Student: A glutamate near the end of the target chain sits at the site this antibody Fv faces. The target is a lipoyl-binding domain-containing protein from Armatimonadota.

Target sequence: MKLYLNGSEIEAIPGSGDEVVAGTDRLIVRTPGGSFSALAVRDGDAILVSYQGHQYRLETRQPRAGAQGAAASGEYRAPMPGQIVDVLVAAGDSVSKGQKLIVLEAMKTQQPFNAPFDGTVITLNAVKGAQVKDGELLVVVEEV

Starting Fv: VH: QVQLQESGPGLVKPSQTLSLTCSFSGFLFNDLGLAIGWIRQPSGKGLEWLAYIFSTNSKIYNPSLKSRLTISKDTSKNQVSLKITSVTAADTAVYFCARRERARIGYWGQGTLVTVSS VL: DIQMTQSTSSLSASVGDRVTITCRASQRIGKQLAWYQQKPGKAVKLLIYYASKLHSGVPSRFSGSGSGTDYTLTISSLQQEDFATYFCQQSYYFPYTFGQGTKLEIK

Predicted starting complex, target first:
């Protein structure tokens, strides 16, 4: 099983005879050698784990690019739940590198999503005022 | 091989709705920049772009016709459909299905003639 | 809307001739200009995209050039199969628009 631990790909291989018991706010792992516990809470599609004083973020999907990270693909997805507070383009528009496309408000901050290159807006799902879910496709720019 | 084939009614009366279907084969309609759409050509005139539907279901329409156009896709049947409401003689044209990628139209159907006449 | 003007509606030429077809945009279009070939009863073919790039499978006798508002399609040595109507199209400004076409006829 492929997982992403703090953004880095890892492969989880369960040990033979290991059992996991999920509580309300922790995981208990029973092994032939003993039992271990960690604090665990779900944060959207991620699990935040605290174990032996260390904090970990575990994800089953490759971490999505935020406003800064979509440069390779031209697609922007919501990095977390939030509200679309501005939409500055329409589907079919030509845009220049750095041109502001949409603004997402999440965690009381506003995050602009800018064109990663010169291109065409080929998908625009963002609607001003709409709530969006983590991972929701917002806008796609096709490079010229 | 990529193939696009238009089908349409041939003759439509004024004020009716014109329905067109594009059947496609030879590719998966799943790349983000891929779109299928419609271009028309009235007799003896130039080409007019009407609409695209992207693989993401994003849709764009020629603004001069937007209130009358509806584009949709049925991926289980490999079909894209266009409806034009309230047709007049000005809608008489050859209608082409087209596949667009990267701001260009690499594949066209052969076209289907639609005549709007009483 | 951006008007695309092909000032010549028809041209007469002979096999072997060098032919140039022009297209003018009503404002600058960033080289997002394509050339298409249309023959009666046949699917339209893309020849040139991004003003000068040759589409796959198109003979090398076809070439495109231009920038700003003025663009040309050149056929370096005309062949029998090249008698057709040629359209330019801009894709920089929404909505996308075509030139009126230039019909290339046998002299």
């Amino acid at each position: 099983m492929k997982l992403y631990l703090n953004g880095s790909e890892i492969e989880a291989i369960p040990g033979s005879g290991d059992e996991v018991v999920a509580g309300t706010d922790r995981l208990i792992v029973r092994t032939p050698g003993g039992s271990f516990s960690a604090l665990a809470v779900r944060d959207g599609d991620a699990i935040l784990v605290s174990y032996q004083g260390h904090q970990y973020r575990l994800e089953t999907r490759q971490p999505r690019a935020g406003a800064q990270g979509a440069a390779a693909s031209g697609e922007y997805r919501a990095p977390m739940p939030g509200q679309i507070v501005d939409v500055l383009v329409a589907a079919g528009d030509s845009v220049s590198k750095g041109q502001k496309l949409i603004v997402l408000e999440a965690m009381k901050t506003q995050q602009p999503f800018n064109a990663p290159f010169d291109g065409t807006v080929i998908t625009l799902n963002a609607v001003k005022g709409a709530q969006v879910k983590d991972g929701e496709l917002l806008v796609v720019v096709e490079e010229v | 091989q990529v193939q696009l084939q238009e089908s349409g009614p041939g003759l439509v009366k004024p004020s009716q709705t014109l329905s067109l279907t594009c059947s496609f084969s030879g590719f998966l309609f799943n790349d983000l920049g891929l779109a299928i759409g419609w271009i028309r050509q009235p007799s003896g005139k130039g080409l007019e772009w009407l609409a695209y539907i992207f693989s993401t279901n994003s849709k764009i329409y020629n603004p001069s016709l937007k209130s009358r156009l509806t584009i949709s896709k049925d991926t289980s049947k490999n079909q894209v459909s266009l409806k034009i409401t309230s047709v007049t003689a000005a809608d008489t044209a050859v209608y082409f299905c087209a596949r667009r990628e990267r701001a260009r139209i690499g594949y066209w159907g052969q076209g289907t003639l639609v005549t709007v006449s009483s | 809307d951006i008007q695309m003007t092909q000032s010549t509606s028809s041209l007469s030429a002979s096999v072997g001739d060098r032919v140039t077809i022009t297209c003018r945009a009503s404002q600058r279009i960033g080289k997002q200009l394509a050339w298409y070939q249309q023959k009666p009863g046949k699917a339209v073919k893309l020849l040139i995209y991004y003003a000068s790039k040759l589409h796959s499978g198109v003979p090398s006798r076809f070439s495109g050039s231009g920038s700003g508002t003025d663009y040309t399609l050149t056929i370096s040595s005309l062949q029998q199969e090249d008698f057709a109507t040629y359209f330019c199209q801009q894709s920089y400004y929404f909505p996308y628009t075509f030139g009126q076409g230039t019909k290339l006829e046998i002299k």

What surrounds that glutamate?

Tutor: Every structure and outcome here comes from a prediction model, with no experimental check. Antibody residues carry HC or LC for heavy or light chain and are numbered sequentially along each; unlabelled residues are the target's. The glutamate, Glu142, forms a salt bridge with HC Arg100. It lies on a surface made mostly of strands, near the hydrophobic Ile122 and Val140.

Student: With the start as template, what comes of HC glycine 33 to lysine, HC threonine 56 to valine and LC tyrosine 96 to arginine?

Tutor: HC Gly33 only grazes Ile122 and Glu142, HC Thr56 hydrogen-bonds to Thr123, and LC Tyr96 bonds to the Gly92 backbone. Together the mutations bring a large predicted loss. The variant cannot be placed reliably on the target, and no single mutation can be blamed.

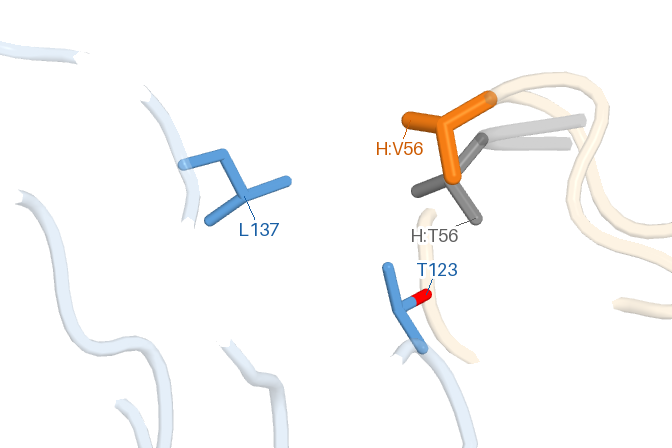
HC threonine 56 to valine, overlaid on the template's pose near Thr123 and Leu137, with the old side chain gray, the new orange and target residues blue. Only one of the repeated predictions is pictured each time, with dashes for its possible hydrogen bonds; the text goes by what most predictions agree on, which may be fewer bonds.

Student: What about HC arginine 100 to asparagine?

Tutor: This replaces the CDR-H3 residue paired with Glu142. Predicted affinity is far lower, and no dependable binding arrangement emerges. Asparagine is shorter and uncharged, so the salt bridge is probably an anchor.

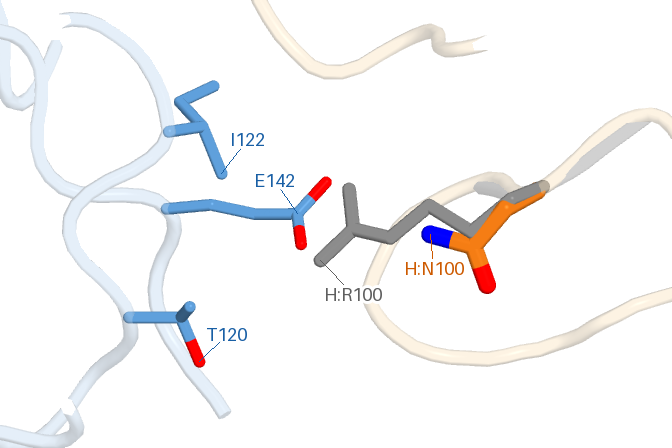
HC arginine 100 to asparagine, overlaid on the template's pose near Thr120, Ile122 and Glu142.

Student: And HC leucine 32 to methionine, HC glycine 33 to phenylalanine and HC isoleucine 60 to threonine?

Tutor: HC Leu32 rests on Glu75, HC Gly33 hardly reaches the target, and HC Ile60 lies against Ala91 and Gly92. The set is predicted to be tolerated, without gain, so the template stays. HC Met32 adds Val140 and HC Phe33 covers Ile122, Val140 and Glu142, while HC Thr60 nearly loses its partners. These effects may cancel.

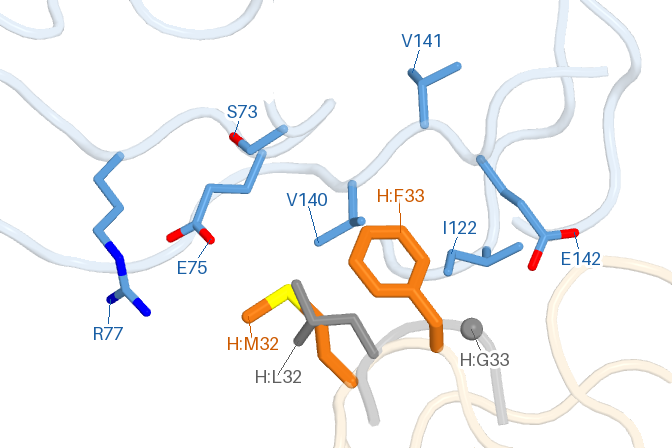
HC leucine 32 to methionine and HC glycine 33 to phenylalanine, near Glu75, Ile122, Val140 and Glu142.

Student: How does HC glycine 33 to tyrosine fare alone?

Tutor: This CDR-H1 glycine has no side chain to offer Ile122 or Glu142. The mutation is predicted to be advantageous and enters the template. The ring lies on Ile122, Val140 and Glu142, and the tyrosine hydrogen-bonds to the Ser73 backbone. It plausibly helps by reaching surface that glycine leaves unused.

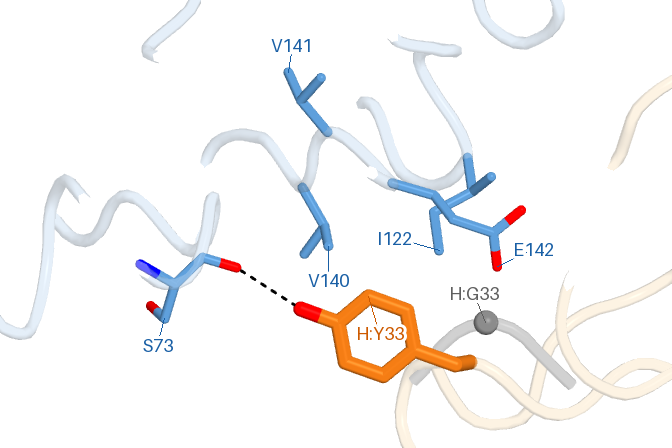
HC glycine 33 to tyrosine, with Ser73, Ile122, Val140 and Glu142.

Student: What happens with HC tyrosine 33 to asparagine?

Tutor: That removes the ring and its bond to Ser73. Predicted affinity is about level, and the template keeps tyrosine. HC Asn33 contacts only Glu142, while hydrogen bonds return between the HC Arg102 backbone and Glu142, and between LC Tyr96 and the Gly92 backbone. These may compensate, and a ring seems optional here.

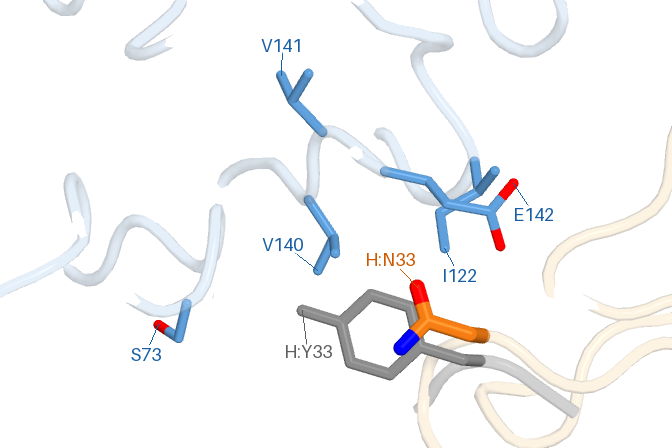
HC tyrosine 33 to asparagine, with Ser73, Ile122, Val140 and Glu142.

Student: And HC tyrosine 33 to histidine?

Tutor: Again the tyrosine spanning Ser73, Ile122, Val140 and Glu142 is replaced. The result is a predicted gain and a new template. HC His33 stays against Ile122 and Glu142 and hydrogen-bonds to the latter. A polar side chain that reaches the glutamate may be what the tyrosine, asparagine and histidine usefully share.

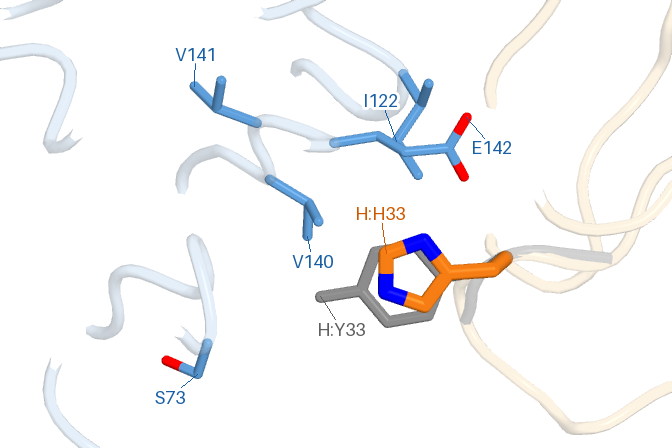
HC tyrosine 33 to histidine, with Ser73, Ile122, Val140 and Glu142.

Student: What does HC alanine 103 to arginine do?

Tutor: The alanine, in CDR-H3, just brushes Glu142. Predicted affinity is higher with arginine, which joins the template. It forms a salt bridge with Glu142, hydrogen-bonds to Thr120 and the backbones of Glu142 and Glu143, and leans on Val144. Its long reach and positively charged tip likely suit this cluster of oxygen atoms.

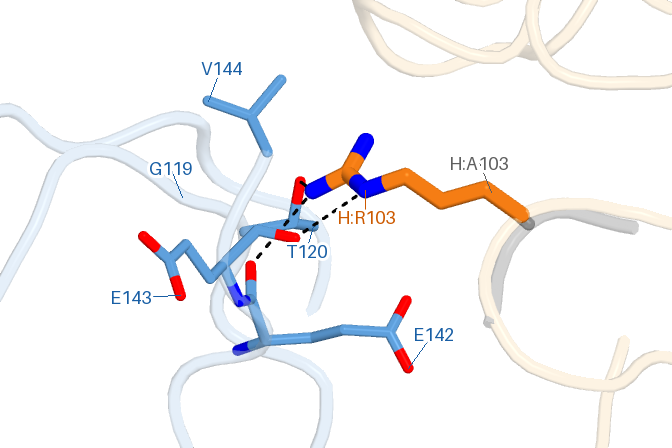
HC alanine 103 to arginine, beside Thr120, Glu142, Glu143 and Val144.

Student: How about HC phenylalanine 54 to tyrosine?

Tutor: This CDR-H2 ring sits on Ile122. The mutation is predicted to be damaging, so phenylalanine stays. Tyrosine also sits on Ile122, so the contacts do not explain the loss.

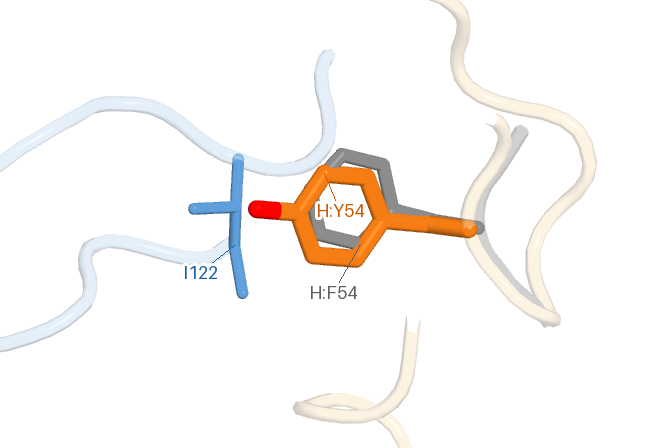
HC phenylalanine 54 to tyrosine, beside Ile122.

Student: And HC arginine 103 to phenylalanine?

Tutor: The arginine links Thr120 with the stretch from Glu142 to Val144. Replacing it gives a predicted loss, and the template is unchanged. HC Phe103 merely skims Glu143, although HC Arg102 picks up contacts with Glu142 and Glu143. Since both alanine and phenylalanine trail arginine, charge and hydrogen bonding probably matter more than bulk.

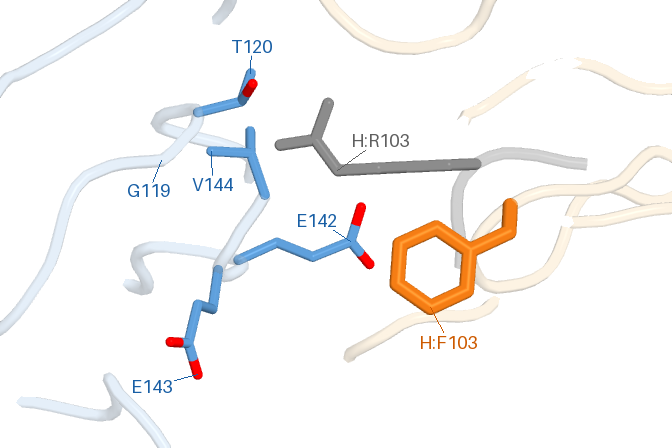
HC arginine 103 to phenylalanine, beside Thr120, Glu142, Glu143 and Val144.

Student: What follows from HC threonine 56 to alanine?

Tutor: This CDR-H2 threonine hydrogen-bonds to Thr123 and also touches Leu137. Alanine is predicted to be tolerated, with no real change, and is not carried forward. It keeps contact with Thr123 without the bond, and HC Leu32 takes up Leu137. HC Ser58 also loses its bond to the Ile122 backbone, so both bonds appear dispensable.

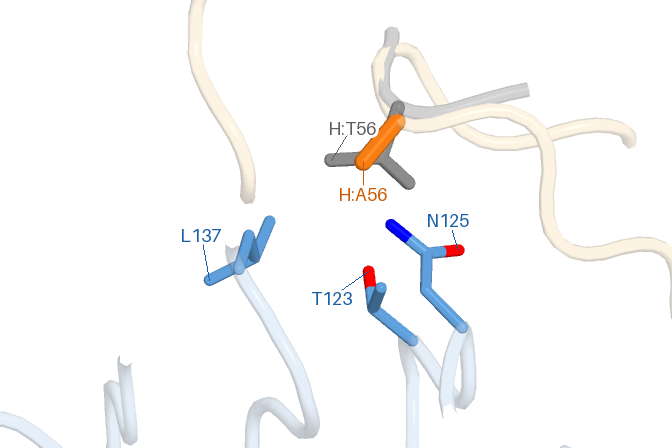
HC threonine 56 to alanine, near Thr123, Asn125 and Leu137.

Student: What if HC histidine 33 to tyrosine, HC threonine 56 to alanine and LC tyrosine 96 to glutamate come together?

Tutor: In the template, HC His33 bonds to Glu142, HC Thr56 bonds to Thr123, and LC Tyr96, in CDR-L3, now only grazes Thr120. The combination is predicted to be advantageous and becomes the template. HC Tyr33 regains Ser73 and Val140, HC Ala56 rests on Thr123, and HC Arg103 adds packing against Glu142. LC Glu96 makes no lasting target contact.

Earlier, tyrosine trails histidine and the alanine is neutral, which makes LC Glu96 tempting to credit. But it is never tried alone, and the HC 33 comparison predates HC Arg103, so the cause remains open.

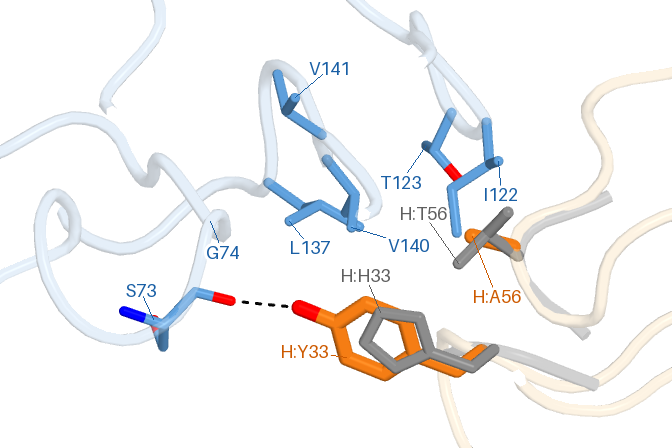
HC histidine 33 to tyrosine and HC threonine 56 to alanine, near Ser73, Ile122, Thr123 and Val140.

Student: What about HC asparagine 30 to aspartate, HC serine 55 to alanine and LC tyrosine 93 to lysine?

Tutor: Neither HC residue touches the target consistently, while LC Tyr93 lies against Ser94. Predicted affinity hardly moves, and the template stands. The new HC residues also lack stable contacts, and LC Lys93 brushes Ser94 and Thr120. These positions seem peripheral.

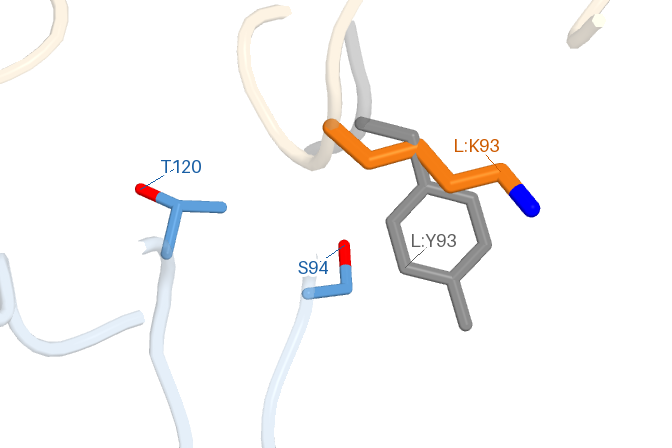
LC tyrosine 93 to lysine, near Ser94 and Thr120.

Student: How does HC isoleucine 60 to tryptophan turn out?

Tutor: The isoleucine, in CDR-H2, fits against Ala91 and Gly92. Tryptophan brings a predicted loss and is left out. It lies on Thr120 and Ile122 instead. HC Ser58 switches its bond from the backbone of Leu124 to that of Ile122, HC Ala56 leaves Thr123, and LC Tyr93 leaves Ser94. The large ring probably shifts the whole fit.

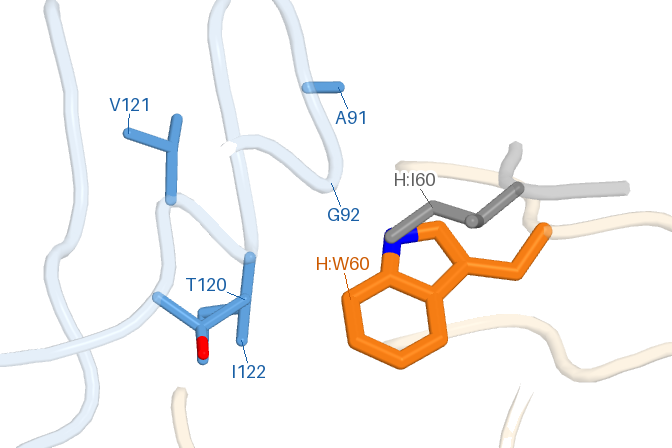
HC isoleucine 60 to tryptophan, with Ala91, Gly92, Thr120 and Ile122.

Student: And HC phenylalanine 54 to isoleucine?

Tutor: The phenylalanine still rests on Ile122. Predicted affinity is lower with isoleucine, so the template holds. The contact persists, leaving the cause unclear. Given the tyrosine result, this spot may prefer a flat, wholly nonpolar ring.

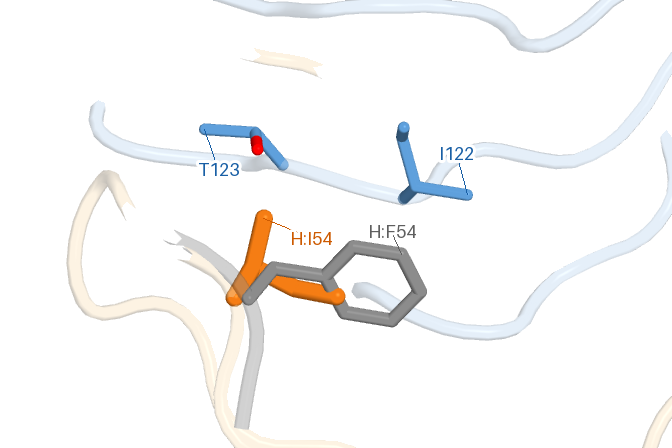
HC phenylalanine 54 to isoleucine, beside Ile122 and Thr123.

Student: Which design comes out best overall?

Tutor: The current template, whose predicted affinity is far higher than the start's and whose interface is modelled with confidence. It carries HC glycine 33 to tyrosine, HC threonine 56 to alanine, HC alanine 103 to arginine and LC tyrosine 96 to glutamate.

Final Fv: VH: QVQLQESGPGLVKPSQTLSLTCSFSGFLFNDLYLAIGWIRQPSGKGLEWLAYIFSANSKIYNPSLKSRLTISKDTSKNQVSLKITSVTAADTAVYFCARRERRRIGYWGQGTLVTVSS VL: DIQMTQSTSSLSASVGDRVTITCRASQRIGKQLAWYQQKPGKAVKLLIYYASKLHSGVPSRFSGSGSGTDYTLTISSLQQEDFATYFCQQSYYFPETFGQGTKLEIK

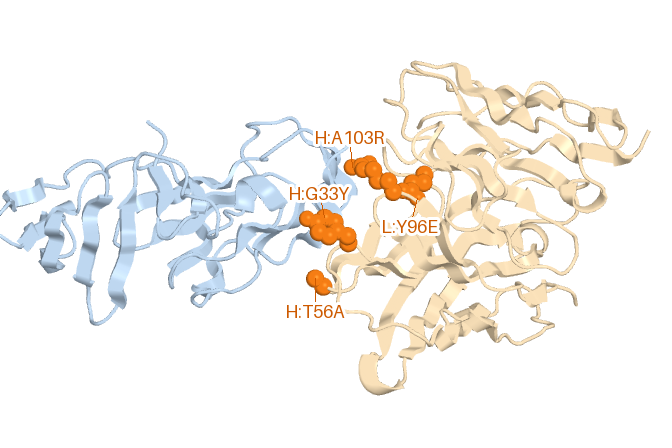
The final complex, with the target pale blue, the binder pale orange and side chains that differ from the start as orange spheres.

Student: So what does this target want from a binder?

Tutor: The predictions favor arginines at HC 100 and HC 103, both pairing with Glu142. At HC 33 they favor a polar side chain reaching that glutamate: histidine leads among single mutations, while tyrosine serves in the best combination. They also prefer HC Phe54 on Ile122 and a moderately sized residue such as HC Ile60 against Ala91 and Gly92. HC 56 can be small, and HC 30, HC 55 and LC 93 appear permissive.

They argue against trading either arginine for a neutral residue, putting tryptophan at HC 60, or replacing HC Phe54, even with something as similar as tyrosine.